Mutating an antibody Fv against a mycobacterial HhH-GPD family protein

The starting design is an antibody Fv modelled against a base excision DNA repair protein of the HhH-GPD family from Mycobacterium, possibly a single domain of it. Every structure and outcome here is a model prediction, not an experimental result.

Target: MWPAGEPDGNELLRRLKGLPGFGEQKARIFLALLGKQYGVTPKGWQVAAGEFGQPGTYLSVADIVDAGSLGQVRSHKRQRKAAAKAEGKAPT

Starting design: VH: QVQLQQSGTELKKPGASVKISCKATGYKFLIYFMEWIKQRPGHGLEWIGEILPLFGSINYNENFKGKATFTANTSSNTVYMQLSSLTSEDSAVYYCARRDLIRGFDYWGQGTLVTVSA VL: DIVMTQSQKFMSTSVGDRVSVTCKASQNVGYDLAWYQEKPGQSPKTLIYSATSRASGVPDRFTGSASGTDFTLTITNVQSEDLAEYFCQQYHSSSNTFGGGTKLEIK

Predicted complex (target, then binder):
Amino acid sequence: MWPAGEPDGNELLRRLKGLPGFGEQKARIFLALLGKQYGVTPKGWQVAAGEFGQPGTYLSVADIVDAGSLGQVRSHKRQRKAAAKAEGKAPT
Amino acid sequence: QVQLQQSGTELKKPGASVKISCKATGYKFLIYFMEWIKQRPGHGLEWIGEILPLFGSINYNENFKGKATFTANTSSNTVYMQLSSLTSEDSAVYYCARRDLIRGFDYWGQGTLVTVSA
Amino acid sequence: DIVMTQSQKFMSTSVGDRVSVTCKASQNVGYDLAWYQEKPGQSPKTLIYSATSRASGVPDRFTGSASGTDFTLTITNVQSEDLAEYFCQQYHSSSNTFGGGTKLEIK
Repeated sequence: MWPAGEPDGNELLRRLKGLPGFGEQKARIFLALLGKQYGVTPKGWQVAAGEFGQPGTYLSVADIVDAGSLGQVRSHKRQRKAAAKAEGKAPT
Repeated sequence: QVQLQQSGTELKKPGASVKISCKATGYKFLIYFMEWIKQRPGHGLEWIGEILPLFGSINYNENFKGKATFTANTSSNTVYMQLSSLTSEDSAVYYCARRDLIRGFDYWGQGTLVTVSA
Repeated sequence: DIVMTQSQKFMSTSVGDRVSVTCKASQNVGYDLAWYQEKPGQSPKTLIYSATSRASGVPDRFTGSASGTDFTLTITNVQSEDLAEYFCQQYHSSSNTFGGGTKLEIK
């Protein structure tokens, strides 16, 4: 049964995760981008986006708005890659 | 206003390749999937695949892997589809369309006719 | 692959009539179904998304319905401008497949 009204954050996340090449993390990042930068803020979108929905962070493309924030996101990704390599896990 | 403007008609010989463009205006190019659809007379519509410019994420219909290749130029808000090793089966009208996450393929380009003949 | 079947390739109707275009999915697609209208010489246009939701600007005489894997586009009070080919399309999984189309002729 199709839910009445507009989809909430969890339903949008489910739709995104159903797309080829969209795993959990890419789907949460895209949902965060839509909410943070494009005004697509269905009920519960921040929680559905997990860590990437948190305001005031520099974790993903959802947080890039200028050269400064780009630099901070790049620095975070390098740190994450280094940490994952040290633990034998693939970076994200 | 959303507009998808495709490149013009192509006449090609078997074995050649062709590159079709789709220029997007009037919306946030990076965050919408761009779809490619093939239409042959008597065969209806066939989904070729999609690209999300933001991530460079590409999904091909399995039937078109090795046939179609997508790229995007984010400076010009343009996506491209290259068709390789053309045969008469590739003669068709090719559409680009924008995918809205909620509303499906909500805007379509005007179509590009590709004719492959000896 | 999910096969979408439109068993009627051609249908004839008259202005003012009610007509139903049907589409059957080979497996469960939920409500992840759209209907497109392609008028002669024009690009396809979205009529219905999510099986039952009308796209912006689409007259309320177009309605979509679903029962299991059976989907229906119903046109009431048919107008002469409804001369077109109608396609269903599923987007439930990692693929998108279209029905074969139904050409609607207006007498």

H: and L: mark the binder's heavy and light chains, and unprefixed residues are the target's. Numbering is sequential along each chain. Each round mutates the reference, the best design so far.

The heavy chain makes the starting interface. In CDR-H2, H:L52, H:L54 and H:F55 cover a patch formed by F22, K26, F30 and V61, while H:N59 meets P20. In CDR-H1, H:K28, H:I31 and H:F33 lie across Y38, F30, L19 and F22. In CDR-H3, H:L101 touches L16 and H:I102 touches P7.

Round 1 changes L to M at position H:54 and I to K at H:102. Summary for the pair: a large predicted setback. The leucine sits against F30 and V61 and the isoleucine against P7, but the variant has no reliable pose. A flexible methionine or a charged lysine could suit these nonpolar spots poorly, and the two effects cannot be separated.

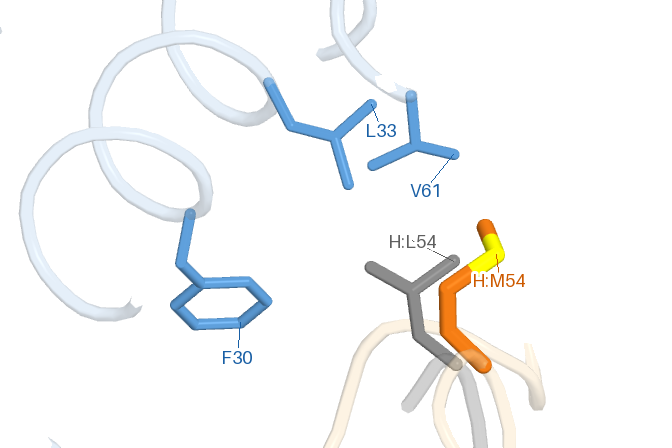
L to M at H:54, laid onto the earlier pose near F30, L33 and V61, with the old side chain gray, the new one orange and target residues blue. The close-ups each come from a single predicted structure, whose polar contacts are dashed; the text counts only contacts that most of the models share.

Round 2 changes N to W at position H:59. The variant's predicted grip on the target loosens. Asparagine rests on P20, whereas with tryptophan the model cannot place the binder confidently. The indole may be too bulky beside this target loop.

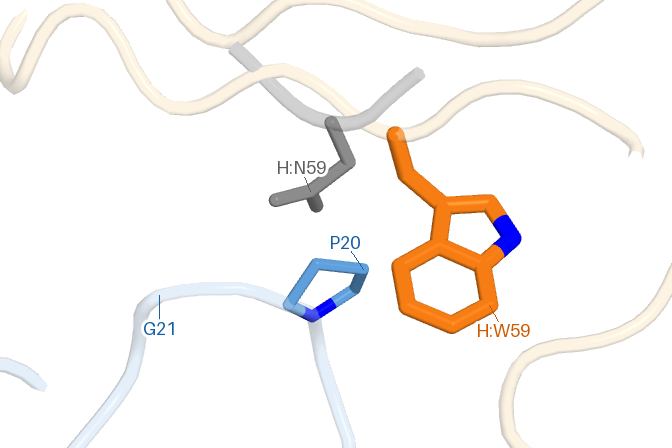
N to W at H:59, beside P20 and G21.

Round 3 changes Y to S at position H:32 in CDR-H1 and A to Y at L:55 in CDR-L2. Following these mutations, the binder is expected to hold about as tightly as the reference. Neither position keeps a steady contact before or after, which probably explains the indifference.

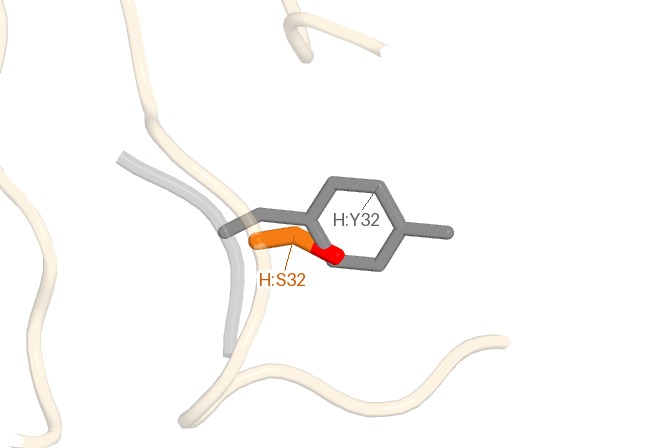
Y to S at H:32, with no target residue close enough to draw.

Round 4 changes L to V at position H:54. Summary: a neutral change in predicted binding. The shorter valine gives up F30 and only grazes V61, so leucine's reach appears dispensable. The starting design remains the reference.

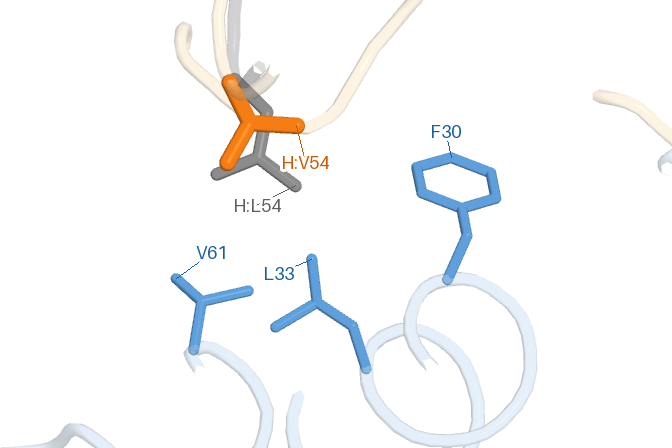
L to V at H:54, near F30, L33 and V61.

Round 5 combines L to V at position H:54 with R to A at H:99 in CDR-H3. The modelled grip tightens, and this variant becomes the reference. Valine now nestles against the helical residues F30 and L33. Alanine drops the arginine's faint touch on L19, and H:R103 gains a salt bridge to E6. Since valine alone is neutral, the gain seems to need the alanine, perhaps because removing a long charged side chain lets the loops settle differently.

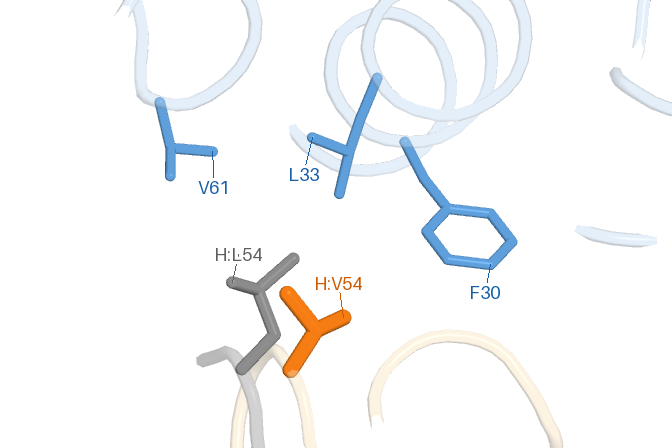
L to V at H:54, shown with F30, L33 and V61.

Round 6 changes S to N at position H:57, I to F at H:102 and H to Y at L:92. Following these mutations, the binder is predicted to bind more tightly, and all three carry forward. Where serine only brushes F22 and K26, asparagine lies against both and hydrogen bonds to K26 and the G21 backbone. Phenylalanine extends the isoleucine's P7 contact to W2, P3, L12 and R15, as a broad ring can. Position L:92 in CDR-L3 has no steady contact either way.

The pose also shifts. H:I31 and H:Y32 gain hydrogen bonds to W2, H:Y32 meets M1, and the E6 salt bridge disappears. No single mutation can take the credit.

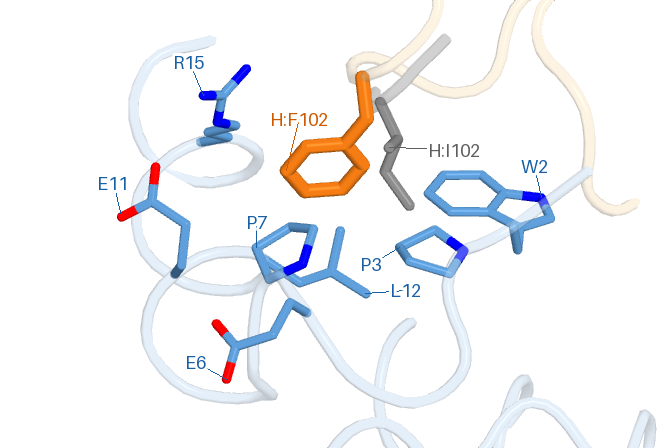
I to F at H:102, among W2, P3, P7, L12 and R15.

Round 7 changes L to I at position H:30 and I to V at H:31. Summary for the pair: a large setback in the prediction. Position H:30 skims Y38 with either residue. Valine at H:31 keeps F30 and Y38 and adds L33, but loses L34 and W2, including the backbone hydrogen bond. H:Y32 also lets go of M1 and W2. The shorter side chain may underfill this hydrophobic site, though it is not tested alone.

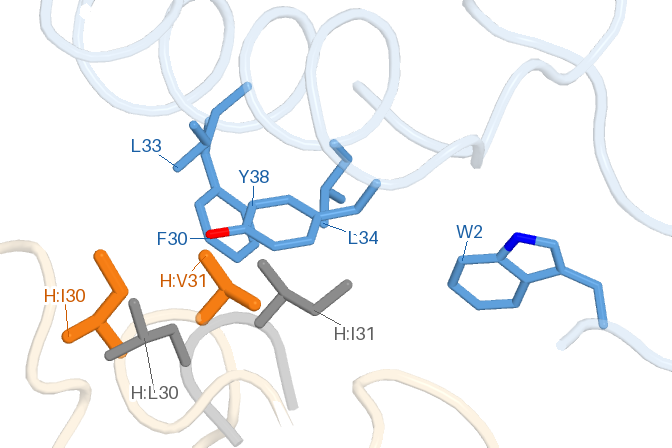
I to V at H:31 and L to I at H:30, near W2, F30, L33, L34 and Y38.

Round 8 changes R to G at position H:103. The computed grip loosens sharply. The arginine makes only glancing contact with M1, yet the glycine variant has no dependable pose. So small a contact does not explain the loss; glycine may leave CDR-H3 too flexible.

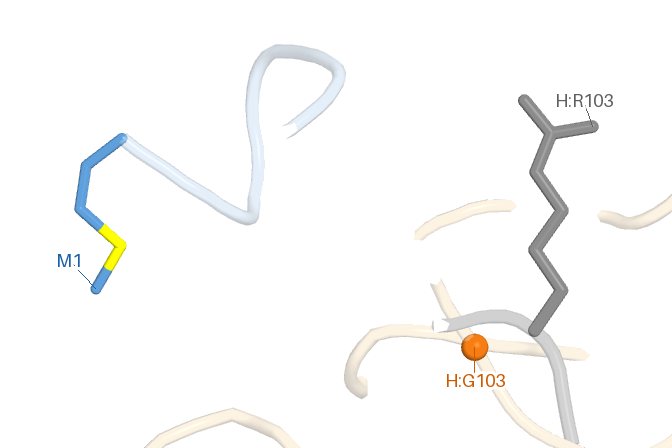
R to G at H:103, near M1.

Round 9 changes D to Y at position H:100 in CDR-H3. Following this mutation, predicted binding is about level with the reference, which stays. Aspartate hydrogen bonds to the backbone of M1 and W2, while tyrosine only leans on W2. The CDR-H1 hydrogen bonds to W2 go too, but H:F102 gains L16 and L19. This looks like an even trade of polar contacts for hydrophobic ones.

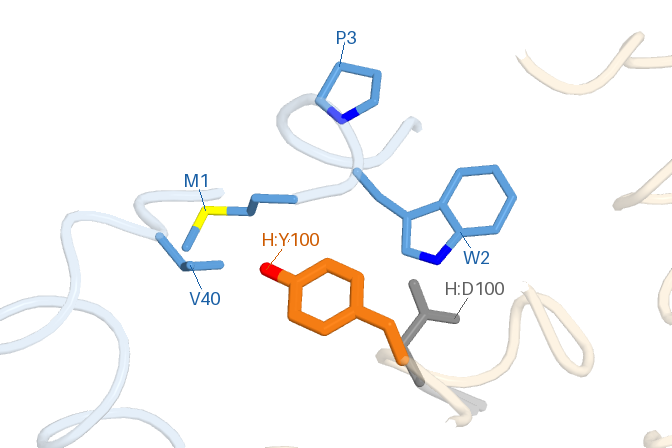
D to Y at H:100, with M1, W2, P3 and V40.

Round 10 changes N to V at position H:57. Summary: a large predicted setback. Asparagine bonds to G21 and K26 and rests on F22, while the valine variant finds no convincing pose. Valine's side chain cannot hydrogen bond, which suggests that this site wants a polar group.

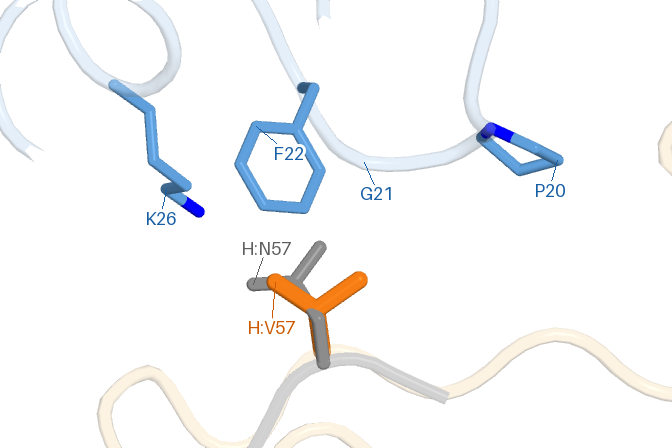
N to V at H:57, beside P20, G21, F22 and K26.

Round 11 changes Y to W at position H:32, N to V at H:57 and Y to Q at L:91 in CDR-L3. The predicted grip loosens greatly. In the reference these positions engage M1 and W2, the G21 to K26 stretch, and, faintly, R15. The variant has no trustworthy pose. Valine at H:57 is this damaging alone, so little can be learned about the other two.

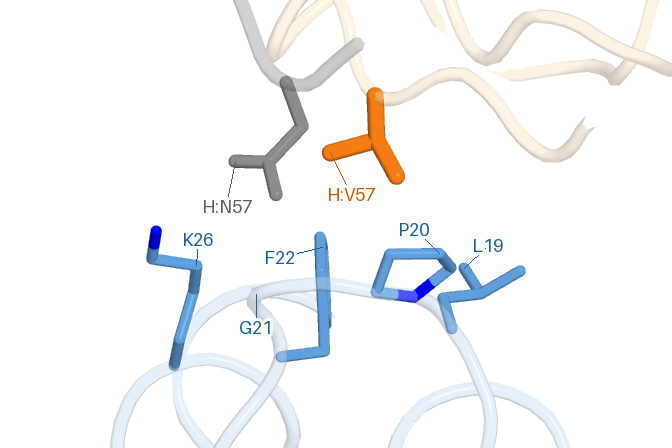
N to V at H:57, with L19, P20, G21, F22 and K26.

Round 12 changes G to D at position H:56 in CDR-H2. Following this mutation, the binder is expected to bind more tightly, and it becomes the reference. Neither residue has a steady target contact, so contacts do not explain the gain. Aspartate might steady the turn between H:F55 and H:N57.

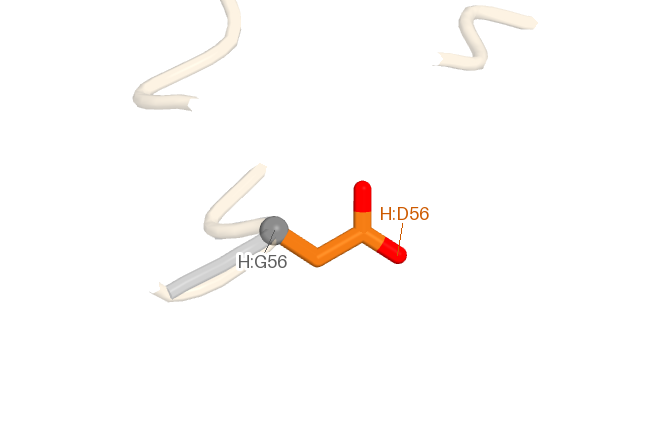
G to D at H:56, with no target residue near enough to draw.

Round 13 changes D to S at position H:100. Summary: a predicted setback. Aspartate touches W2 and bonds to its backbone, whereas serine holds no lasting contact. CDR-H1 again loses its bonds to W2 and its touch on M1. Unlike tyrosine, the small serine seems to bring nothing in exchange.

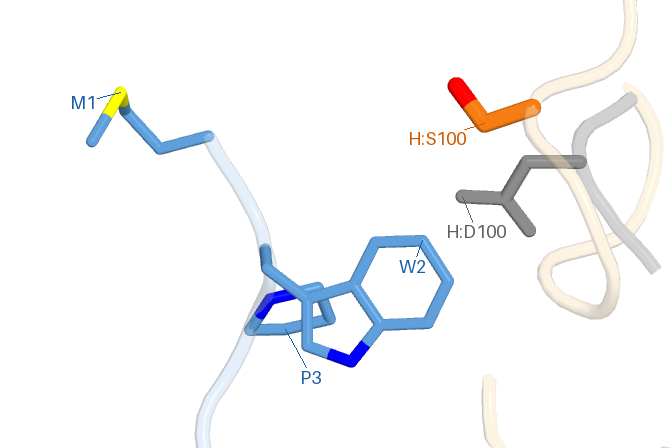
D to S at H:100, near M1, W2 and P3.

Round 14 changes D to W at position H:100. The modelled grip tightens, and this variant is the new reference. Tryptophan leaves the aspartate's partner W2 and settles on V40. The same CDR-H1 contacts are lost, but H:L101 gains F30 and H:F102 gains L16 and L19. Taken with serine and tyrosine, this suggests that the bonds to the target's N-terminus can be replaced when a large aromatic brings enough hydrophobic contact.

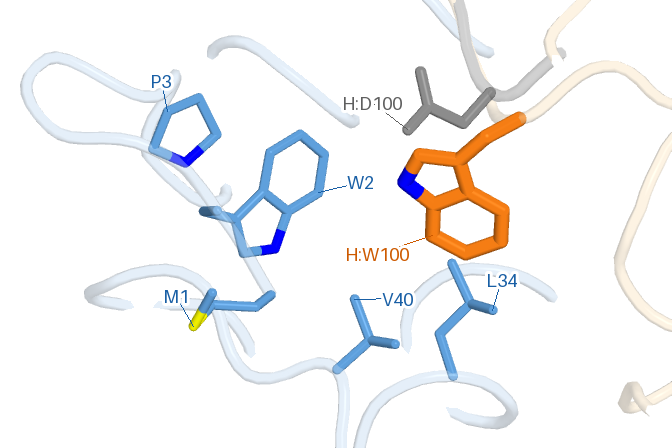
D to W at H:100, with M1, W2, P3, L34 and V40.

Round 15 changes F to Y at position H:55, L to T at H:101 and Y to W at L:49 in the framework. Following these mutations, the binder is predicted to bind far less tightly. Tyrosine keeps F22 and F30 and hydrogen bonds to the backbone of K26 and F30, but loses the phenylalanine's nonpolar contact with K26 and I29. Threonine gives up L16 and F30 and only brushes L12. Position L:49 stays without steady contact, and H:W100 gains L34. Added polarity on a hydrophobic surface is a plausible cause, though no mutation is isolated.

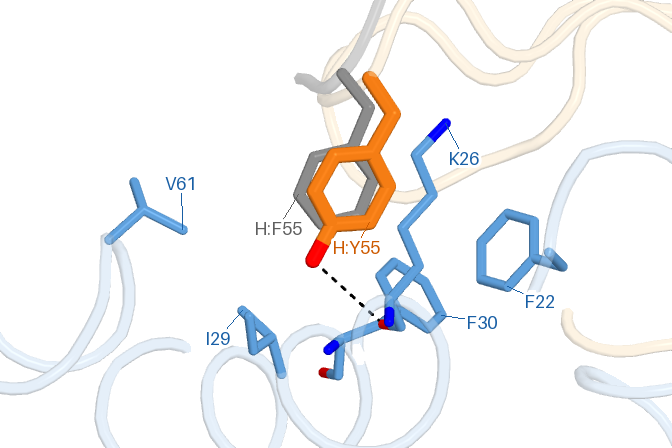
F to Y at H:55, among F22, K26, I29, F30 and V61.

Round 16 changes N to S at position H:57, W to L at H:100 and R to G at H:103. Summary for the three: a large predicted setback. Serine keeps the K26 hydrogen bond but loses F22 and the backbone bond, which in this reference goes to P20. Leucine leaves V40 and merely grazes M1. Glycine drops a faint E6 contact, and a salt bridge from L:D32 to R15 also disappears. The glycine is costly alone in round 8, but all three may contribute.

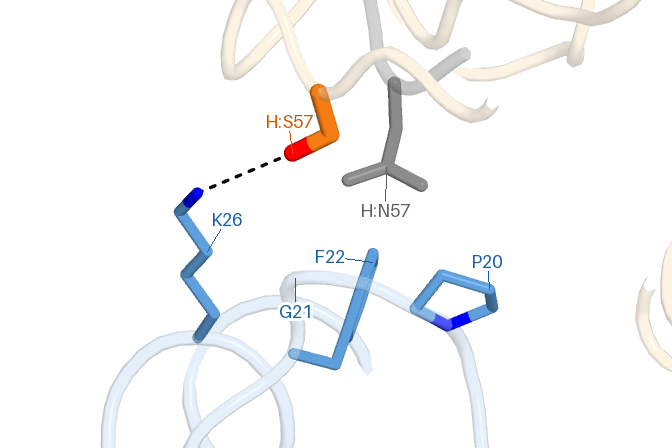
N to S at H:57, beside P20, G21, F22 and K26.

The best design overall is the round 14 variant, with a confidently modelled interface and far better predicted binding than the start. It carries H:V54, H:D56, H:N57, H:A99, H:W100, H:F102 and L:Y92.

Final design: VH: QVQLQQSGTELKKPGASVKISCKATGYKFLIYFMEWIKQRPGHGLEWIGEILPVFDNINYNENFKGKATFTANTSSNTVYMQLSSLTSEDSAVYYCARAWLFRGFDYWGQGTLVTVSA VL: DIVMTQSQKFMSTSVGDRVSVTCKASQNVGYDLAWYQEKPGQSPKTLIYSATSRASGVPDRFTGSASGTDFTLTITNVQSEDLAEYFCQQYYSSSNTFGGGTKLEIK

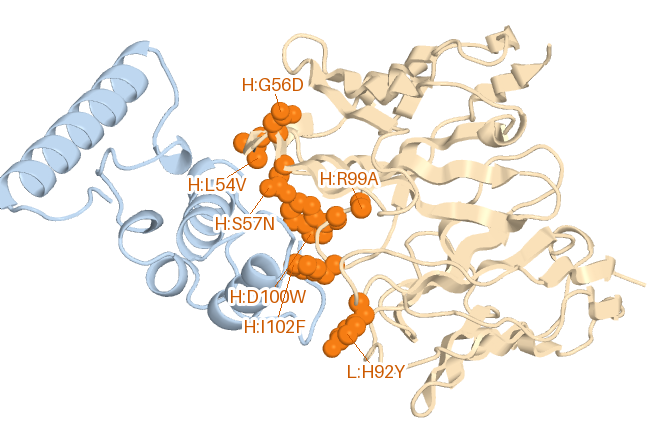
The whole final complex, with the target pale blue, the binder pale orange and side chains that differ from the start as orange spheres.

The predictions favor broad hydrophobic cover of this target, centred on F30. That means aliphatic side chains at H:31, H:52, H:54 and H:101 and phenylalanine at H:55, together reaching L16, F22, I29, L33, L34 and Y38 as well. They favor large aromatics in CDR-H3, with tryptophan at H:100 on V40 and phenylalanine at H:102 across L12, R15, L16 and L19.

At the polar edge, they favor asparagine at H:57 for K26 and the nearby loop backbone, and a modest side chain at H:59 beside P20. L:D32 pairs with R15 in the model, though it is never mutated. Aspartate at H:56 and, alongside H:V54, alanine at H:99 are favored without touching the target steadily.

The predictions argue against valine at H:57, tryptophan at H:59, serine at H:100 and glycine at H:103. Less certainly, because these mutations come in groups, they discourage shortening H:31 or adding polarity at H:55, H:101 or H:102.